# Designing a minibinder against a DUF3577 domain-containing protein

The target is a DUF3577 domain-containing protein from Enterobacterales.

Target sequence: MSANNNNQAQNNSQTGKSEYFNLLINGLGYVSNIRHVTGTSGQFLSCVINALSGPADKANYVRFDVTVAGKEATDLIARCQKASDEDQKVLIGFTLSNLSAEIFTLKSGDHAGEQRVSQKARLIKVDWIKIGQEQVYKAEKSDSVPPQNNGTAAAKSYANNSF

Starting binder: QYYYYYYSYYYVLDELFYLQIQFKNLLYYYYRNGDDDDDDDKIDQLEELIKQTEDLRDELRKEGSINERAVRALYRFRRRLRDFLQ

Computed backbone of the complex, before any changes:
Amino acid sequence: MSANNNNQAQNNSQTGKSEYFNLLINGLGYVSNIRHVTGTSGQFLSCVINALSGPADKANYVRFDVTVAGKEATDLIARCQKASDEDQKVLIGFTLSNLSAEIFTLKSGDHAGEQRVSQKARLIKVDWIKIGQEQVYKAEKSDSVPPQNNGTAAAKSYANNSF
Amino acid sequence: QYYYYYYSYYYVLDELFYLQIQFKNLLYYYYRNGDDDDDDDKIDQLEELIKQTEDLRDELRKEGSINERAVRALYRFRRRLRDFLQ
Repeated sequence: MSANNNNQAQNNSQTGKSEYFNLLINGLGYVSNIRHVTGTSGQFLSCVINALSGPADKANYVRFDVTVAGKEATDLIARCQKASDEDQKVLIGFTLSNLSAEIFTLKSGDHAGEQRVSQKARLIKVDWIKIGQEQVYKAEKSDSVPPQNNGTAAAKSYANNSF
Repeated sequence: QYYYYYYSYYYVLDELFYLQIQFKNLLYYYYRNGDDDDDDDKIDQLEELIKQTEDLRDELRKEGSINERAVRALYRFRRRLRDFLQ
């Protein structure tokens, strides 16, 4: 059984016109609980994204229980693992797909037996990453010329395993 | 950039919001996965922390400024979060 969520990605990797219907959520949010999960078709990353919404001075959030899709997004989120484990703020710009909802029952506390909703999605793209107050990653656009720096490649290379 | 009191105020509000999010994520975890008396105690503690962070955010928004008590509370909330995360 192919439990890998790349079935649509295989269909959409061709250079011709895609028959892929895109229902996407774009935004920014805090990443936490980065975990490696063993599924029926192998291992994948999961995490929580608390997506920010509303006015900046009275912001709310929407929680997503997320599976990370694709090699690039997986590598980027995995590189946040140490910062996340050390309880540093990990903020990302994201694109989510495959929104769904799951009802579960609380097991503990005075509210045991009550139902809640898990909003699930796939993280398919990471546009940028901030850890604390520092931007540590920004995706390049195909039309963009990278900024020139006197030692940029050398300066960036020493952060290869973690941000 | 030089920080003014306005920037410190906004920073503290954002930090309290982040901490509240983390406490709610922990509460979600224990609600969903907990099953013993120690987990019920952690739930009670997290519910209180969430209330305290919301009350402080409300207070700061009404005042439009921060003070030393708010900064000490922020430090205390950070320590409490670390205790839960071990």

Nothing here has been tested in a laboratory: all structures and effects on binding are computed predictions.

## Variant 1

Gain, loss or no change from Asn25Gln + Tyr28Thr + Glu47Gln?

Result: A large predicted loss. Binder Gln25 lacks asparagine's hydrogen bond to target Arg63, while the small Thr28 gives up target Asp65 and Phe104. Binder residue 47 stays peripheral. Disruption around Arg63 may be responsible, but no substitution is tested alone.

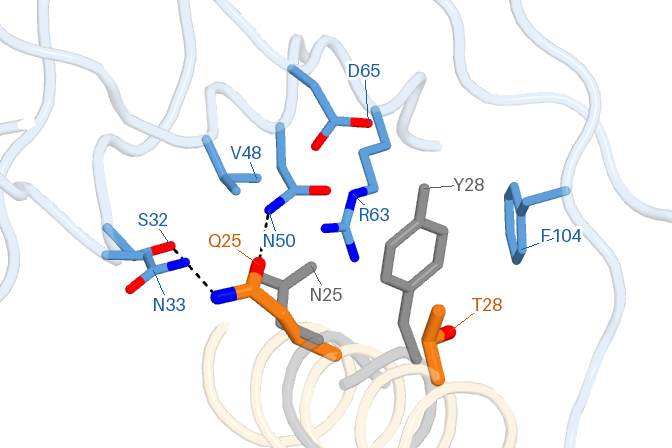
Asn25Gln + Tyr28Thr near target Ser32, Asn50, Arg63, Asp65 and Phe104, with old side chains gray, new ones orange and target residues blue. These views use one predicted model apiece and draw its polar contacts as dashes; a bond that most other predictions lack is treated as absent in the text.

## Variant 2

What does Phe17Tyr + Tyr18Phe + Ile21Pro do to target engagement?

Result: Much weaker engagement is predicted. The original side chains cover a patch including target Tyr30, Leu52 and Tyr61. The variant cannot be placed reliably, so its contacts are unknown. Proline is a plausible cause, since it interrupts helical hydrogen bonding.

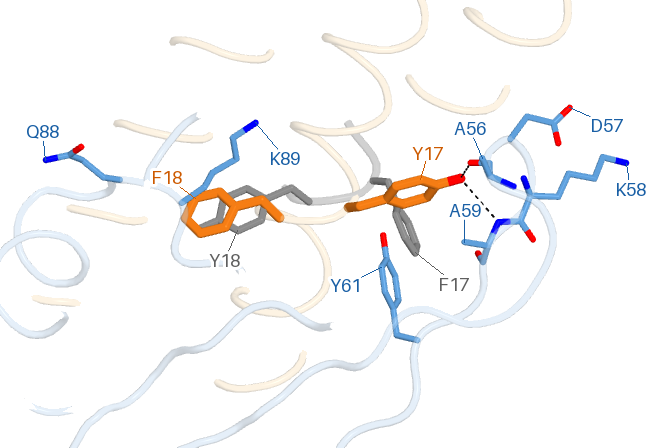
Phe17Tyr + Tyr18Phe, with target Ala59, Tyr61 and Lys89.

## Variant 3

Would Ile21Val + Glu47Lys + Arg61Met loosen the binder's grip?

Result: Yes, its modelled grip loosens greatly. Binder Ile21 originally rests against target Tyr30, Asn50 and Tyr61, whereas the other two positions only graze the surface. Shortening it may leave a gap, though no dependable structure emerges to confirm this.

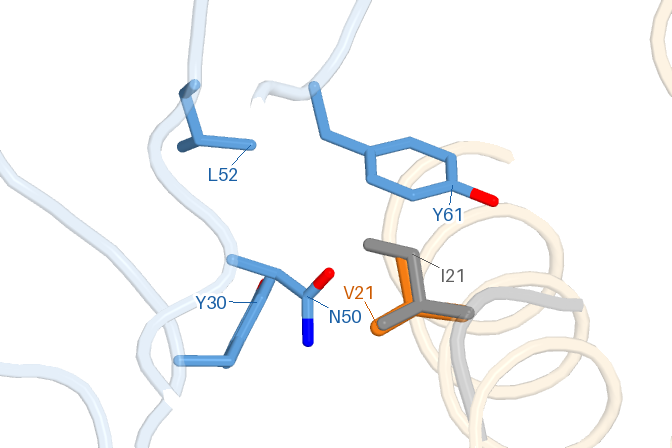
Ile21Val among target Tyr30, Asn50, Leu52 and Tyr61.

## Variant 4

Tyr18Asp: good idea or bad idea for binding?

Result: Bad idea; predicted binding drops sharply. Binder Tyr18 lies against target Tyr30 and Lys89, and with aspartate the binder's placement becomes uncertain. This site probably needs a broad packing surface more than a charge complementary to the lysine.

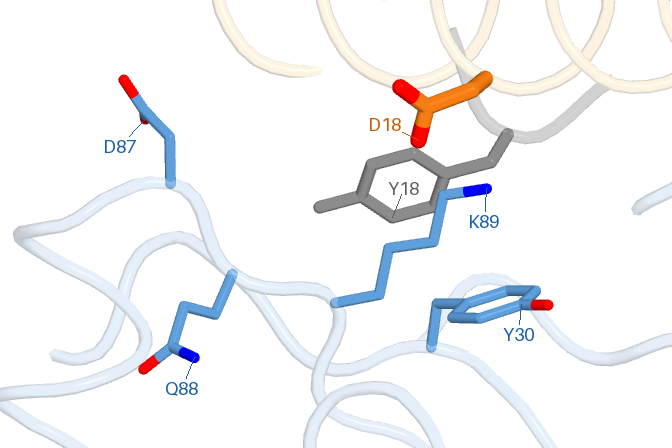
Tyr18Asp, with target Tyr30 and Lys89.

## Variant 5

Gain, loss or no change from Tyr11Gln + Gln22Leu + Leu85Asn?

Result: A large computed loss. Binder positions 11 and 22 lose faint contacts, and Asn85 only brushes target Asp87, where leucine packed. Hydrogen bonds to target Asn50 and Asp65 also disappear elsewhere, so the damage may be partly indirect.

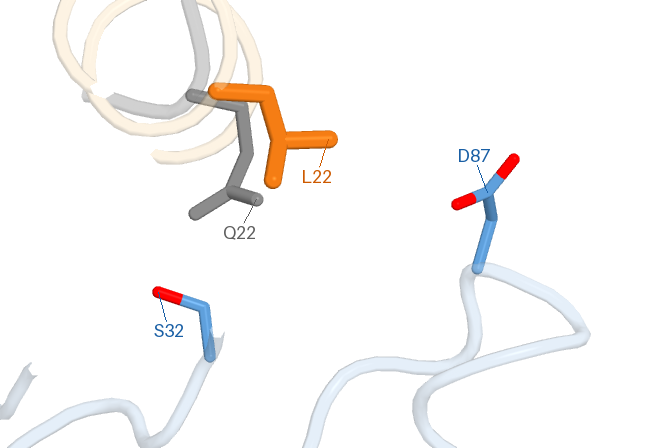
Gln22Leu, with target Ser32 and Asp87.

## Variant 6

What consequence does Phe17Leu have for engagement?

Result: Stronger engagement is predicted, and this becomes the working design. Binder Leu17 keeps target Tyr61 but gives up packing against Leu52, Ala59 and Asn60. Meanwhile, binder Gln20 gains a hydrogen bond to target Tyr61, and binder Tyr10 and Leu13 meet target Asp57. The smaller side chain may let the helix settle better.

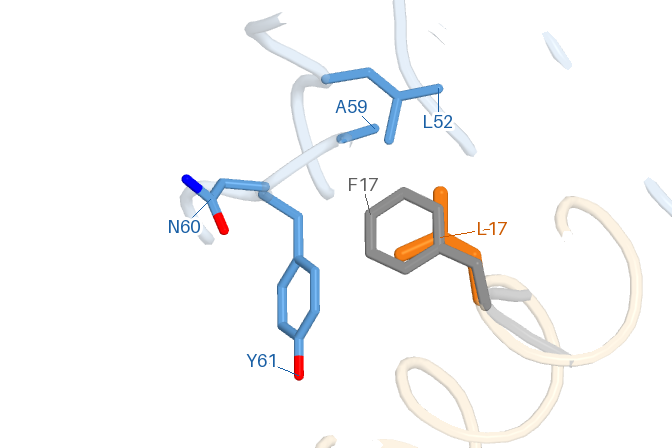
Phe17Leu, with target Leu52, Ala59, Asn60 and Tyr61.

## Variant 7

Would the binder lose grip with Gln22Arg + Lys24Ser + Asp35Gly?

Result: No, its predicted grip tightens, and all three substitutions carry forward. Binder position 22 trades a hydrogen bond with target Ser32 for a salt bridge with Asp87. Binder Ser24 still meets target Tyr61, and Gly35 makes a backbone hydrogen bond to target Ser108. Either new interaction could contribute.

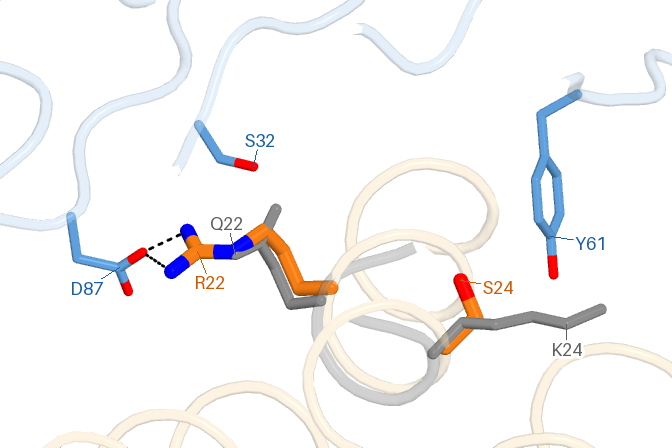
Gln22Arg + Lys24Ser, with target Ser32, Tyr61 and Asp87.

## Variant 8

Is Tyr28Glu a good or bad idea for binding?

Result: Neither, really; predicted binding holds about steady, and the working design stays. Binder Glu28 keeps target Arg63 but loses Phe104 and Asp65. Binder Arg32 now pairs with that aspartate, perhaps compensating, although it also approaches the positive target Arg63.

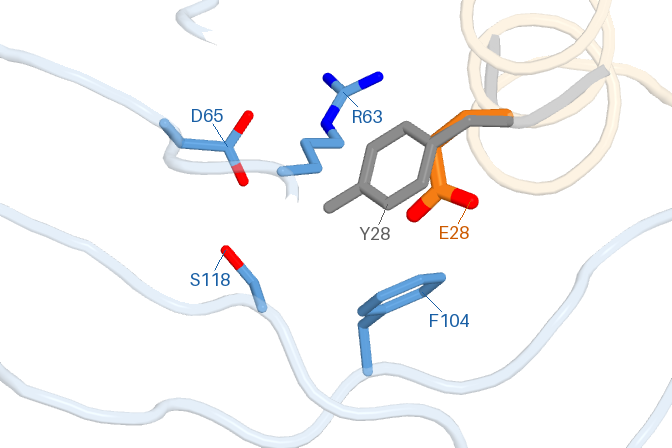
Tyr28Glu, with target Arg63, Asp65 and Phe104.

## Variant 9

Gain, loss or no change from Tyr10Phe + Gln20Met + Tyr30Arg?

Result: A large predicted loss. Methionine cannot reproduce binder Gln20's hydrogen bond to target Tyr61, while the two replaced tyrosines had only glancing contacts. Without a trustworthy model of the new complex, the cause remains open.

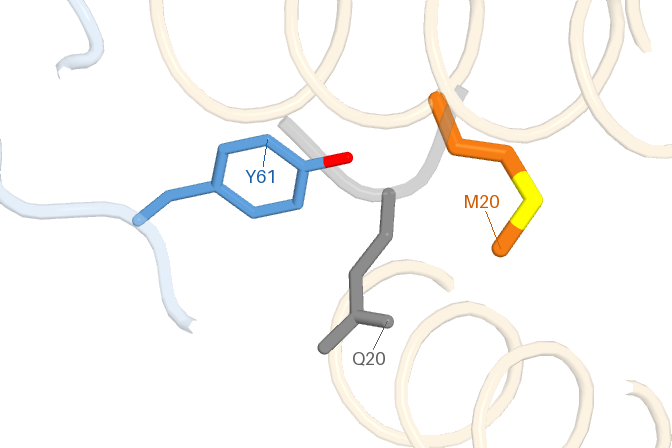
Gln20Met beside target Tyr61.

## Variant 10

How does Tyr9Leu + Asp14Tyr + Arg32Glu affect engagement?

Result: Essentially no change is predicted, and nothing is kept. Binder position 14 exchanges polar links to target Tyr30 and Lys89 for a hydrogen bond to the Ala56 backbone and packing against Ala59. Binder residue 32 still touches target Phe104. Gains and losses may cancel.

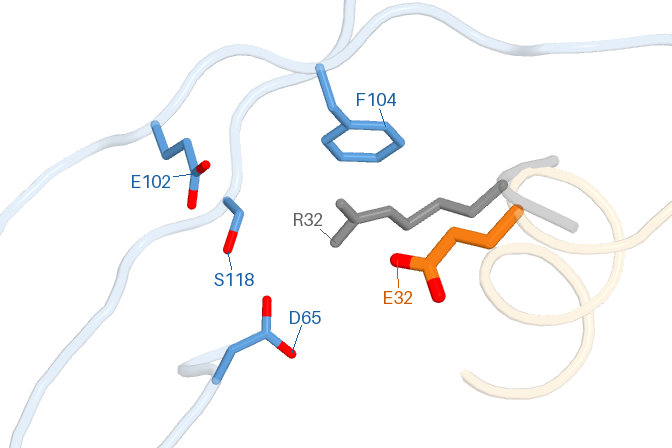
Arg32Glu, with target Asp65, Glu102 and Phe104.

## Variant 11

Would Leu13Met + Tyr28Glu + Asp44Lys weaken the binder's grip?

Result: No, its modelled grip tightens, making this the working design. Binder Lys44 turns a like-charge encounter with target Asp110 into a salt bridge. Binder Met13 retains target Asp57, and Glu28 retains only target Arg63. Since Tyr28Glu alone is neutral, the charge reversal is an attractive explanation, though it is not isolated.

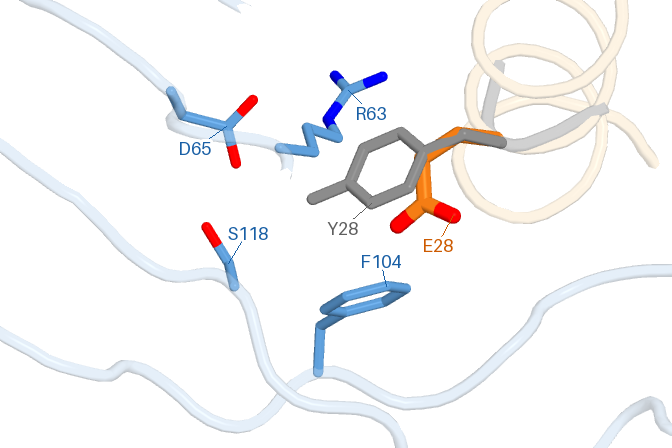
Tyr28Glu near target Arg63, Asp65, Phe104 and Ser118.

## Variant 12

Tyr29Asp + Arg61Tyr + Ser65Gly: good idea or bad?

Result: Bad idea; computed binding falls steeply. Binder position 61 leaves target Asp57 and Lys58, and hydrogen bonds to target Tyr30 and Tyr61 vanish elsewhere. Binder positions 29 and 65 have no lasting target contact before or after, so any effect of theirs is probably indirect.

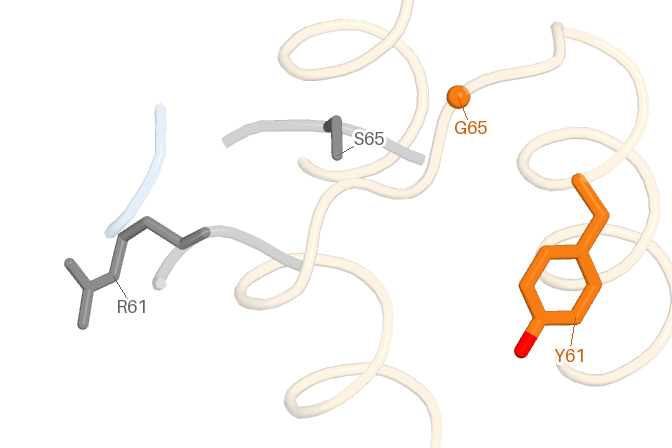
Arg61Tyr + Ser65Gly, with the old binder laid onto the new pose and no target residue close enough to draw.

## Variant 13

Gain, loss or no change from Glu15Lys + Leu17Lys + Ser24Thr?

Result: A large modelled loss. Binder residue 15 switches its salt bridge from target Lys89 to Asp87, Lys17 loses target Leu52, and Thr24 leaves target Tyr61. Placing a charge on the hydrophobic patch beneath binder position 17 may be especially costly.

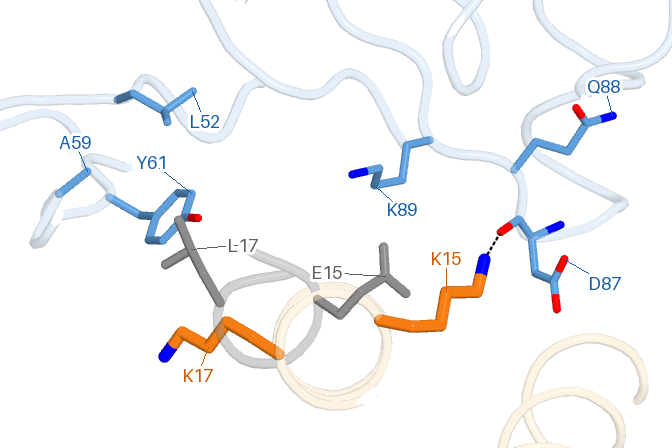
Glu15Lys + Leu17Lys, with target Leu52, Tyr61, Asp87 and Lys89.

## Variant 14

What does Glu47Thr mean for engagement?

Result: Predicted engagement stays about the same, and glutamate is retained. Binder Glu47 only skims target His111, and threonine finds no stable partner, suggesting that this contact contributes little.

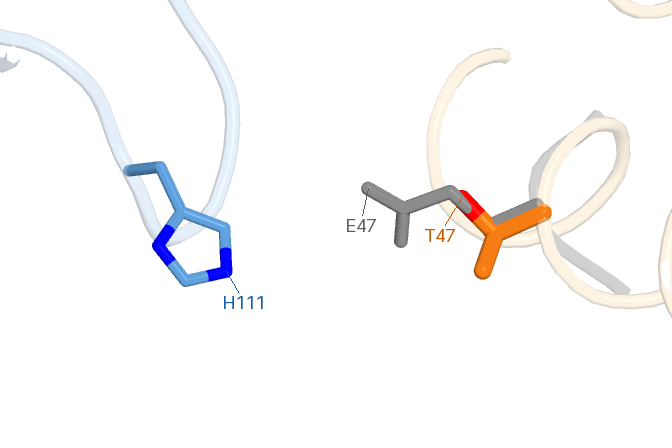
Glu47Thr, with target His111.

## Variant 15

Would Gln20Leu + Arg61Tyr + Asp83Glu cost the binder grip?

Result: No, its expected grip is similar, and the working design stays. Binder Leu20 still lies against target Tyr61, whose hydrogen bond passes to binder Ser24. The binder's new Tyr61 keeps target Asp57 and Lys58, while Glu83 remains outside the interface. Arg61Tyr alone therefore seems unlikely to explain variant 12.

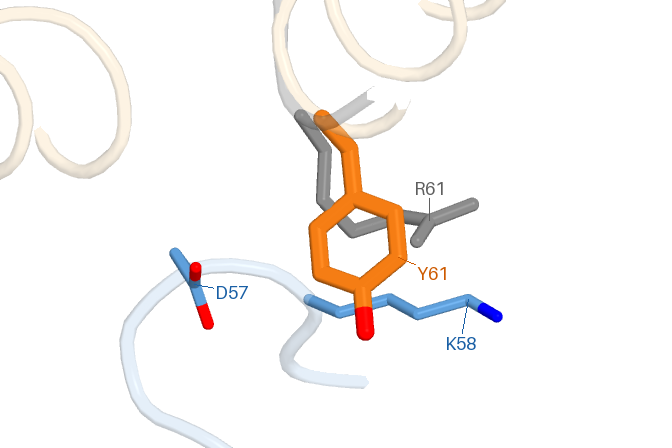
Arg61Tyr, with target Asp57 and Lys58.

## Variant 16

Is Asp14Glu + Arg22Glu + Arg61Asn good or bad for binding?

Result: Neither; predicted binding is about level, and nothing carries forward. Binder Glu14 preserves the links to target Tyr30 and Lys89. Binder Glu22 loses the salt bridge to target Asp87, while Asn61 hydrogen-bonds to target Asp57 and removes a like-charge approach to Lys58. That bridge appears either dispensable or compensated.

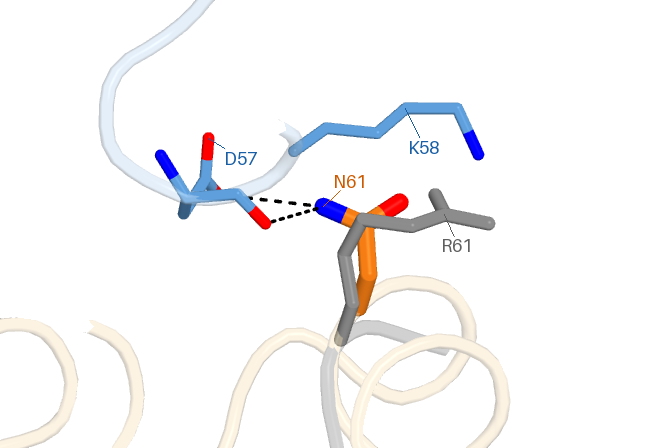
Arg61Asn, with target Asp57 and Lys58.

## Variant 17

Gain, loss or no change from Asp14Glu + Glu15Leu + Asn25Ser?

Result: A predicted loss. Binder Glu14 again keeps its partners, but Leu15 replaces a salt bridge to target Lys89 with simple packing. The shorter binder Ser25 reaches target Asn50 but no longer Ser32 or Arg63. Either polar loss could matter.

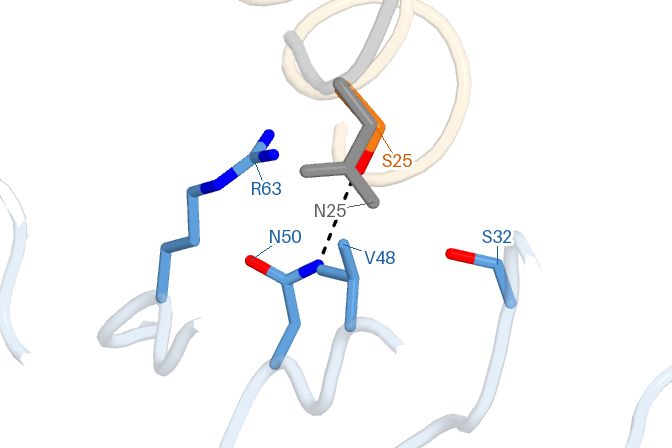
Asn25Ser, with target Ser32, Asn50 and Arg63.

## Variant 18

What happens to engagement with Tyr9Phe + Ser24Pro + Arg82Phe?

Result: Much weaker engagement is predicted. Binder Phe9 lacks the hydroxyl available for bonding to target Asp57, Pro24 may distort the helix beside target Tyr61, and Arg82 had no persistent target contact. The new arrangement is too uncertain to settle the cause.

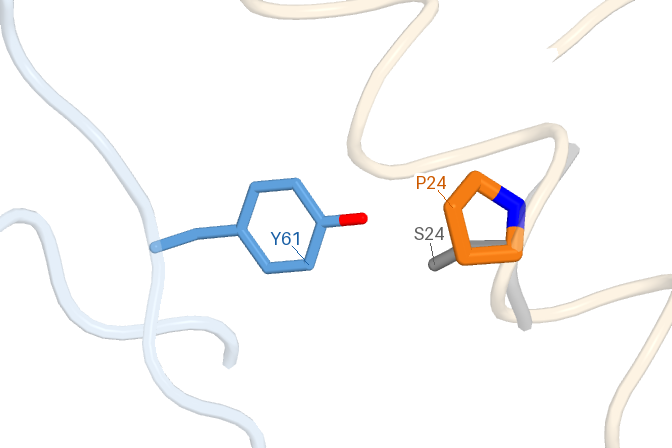
Ser24Pro beside target Tyr61.

## The final design

Variant 11 is the best overall, carrying Leu13Met + Phe17Leu + Gln22Arg + Lys24Ser + Tyr28Glu + Asp35Gly + Asp44Lys. Its predicted binding is far better than the starting binder's, and its interface is modelled with confidence.

Final sequence: QYYYYYYSYYYVMDELLYLQIRFSNLLEYYYRNGGDDDDDDKIKQLEELIKQTEDLRDELRKEGSINERAVRALYRFRRRLRDFLQ

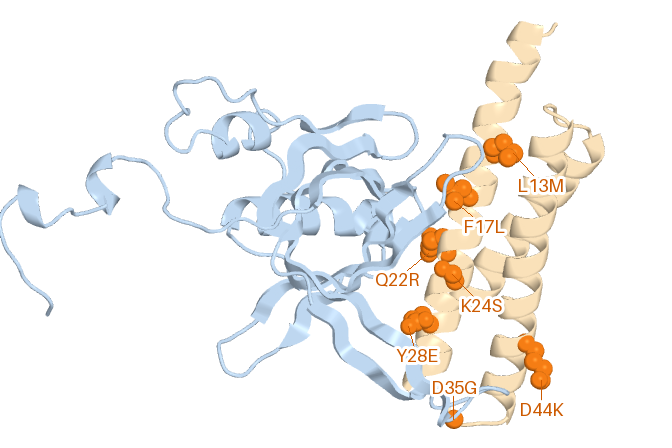
The final complex, with the target pale blue, the binder pale orange and side chains that differ from the start as orange spheres.

## What this target wants

The predictions favor a first helix that covers target Tyr30, Leu52 and Tyr61 with binder Leu17, Tyr18 and Ile21. Single substitutions give the firmest evidence: leucine outperforms phenylalanine at 17, and tyrosine far outperforms aspartate at 18.

Around this core, combined substitutions suggest matching polar partners. Acidic binder residues 14 and 15 face target Lys89, and binder Asn25 links target Ser32, Asn50 and Arg63. Positive binder residues 22 and 44 pair with target Asp87 and Asp110, though the former pairing seems replaceable. Binder Tyr31, never varied, holds target Leu106 and the Lys107 backbone. Binder positions 20, 28, 47 and 61 tolerate some change.

The predictions disfavor aspartate at binder position 18 and, less certainly, proline within the first helix, lysine at 17, a smaller side chain at 21, and a longer or shorter one at 25.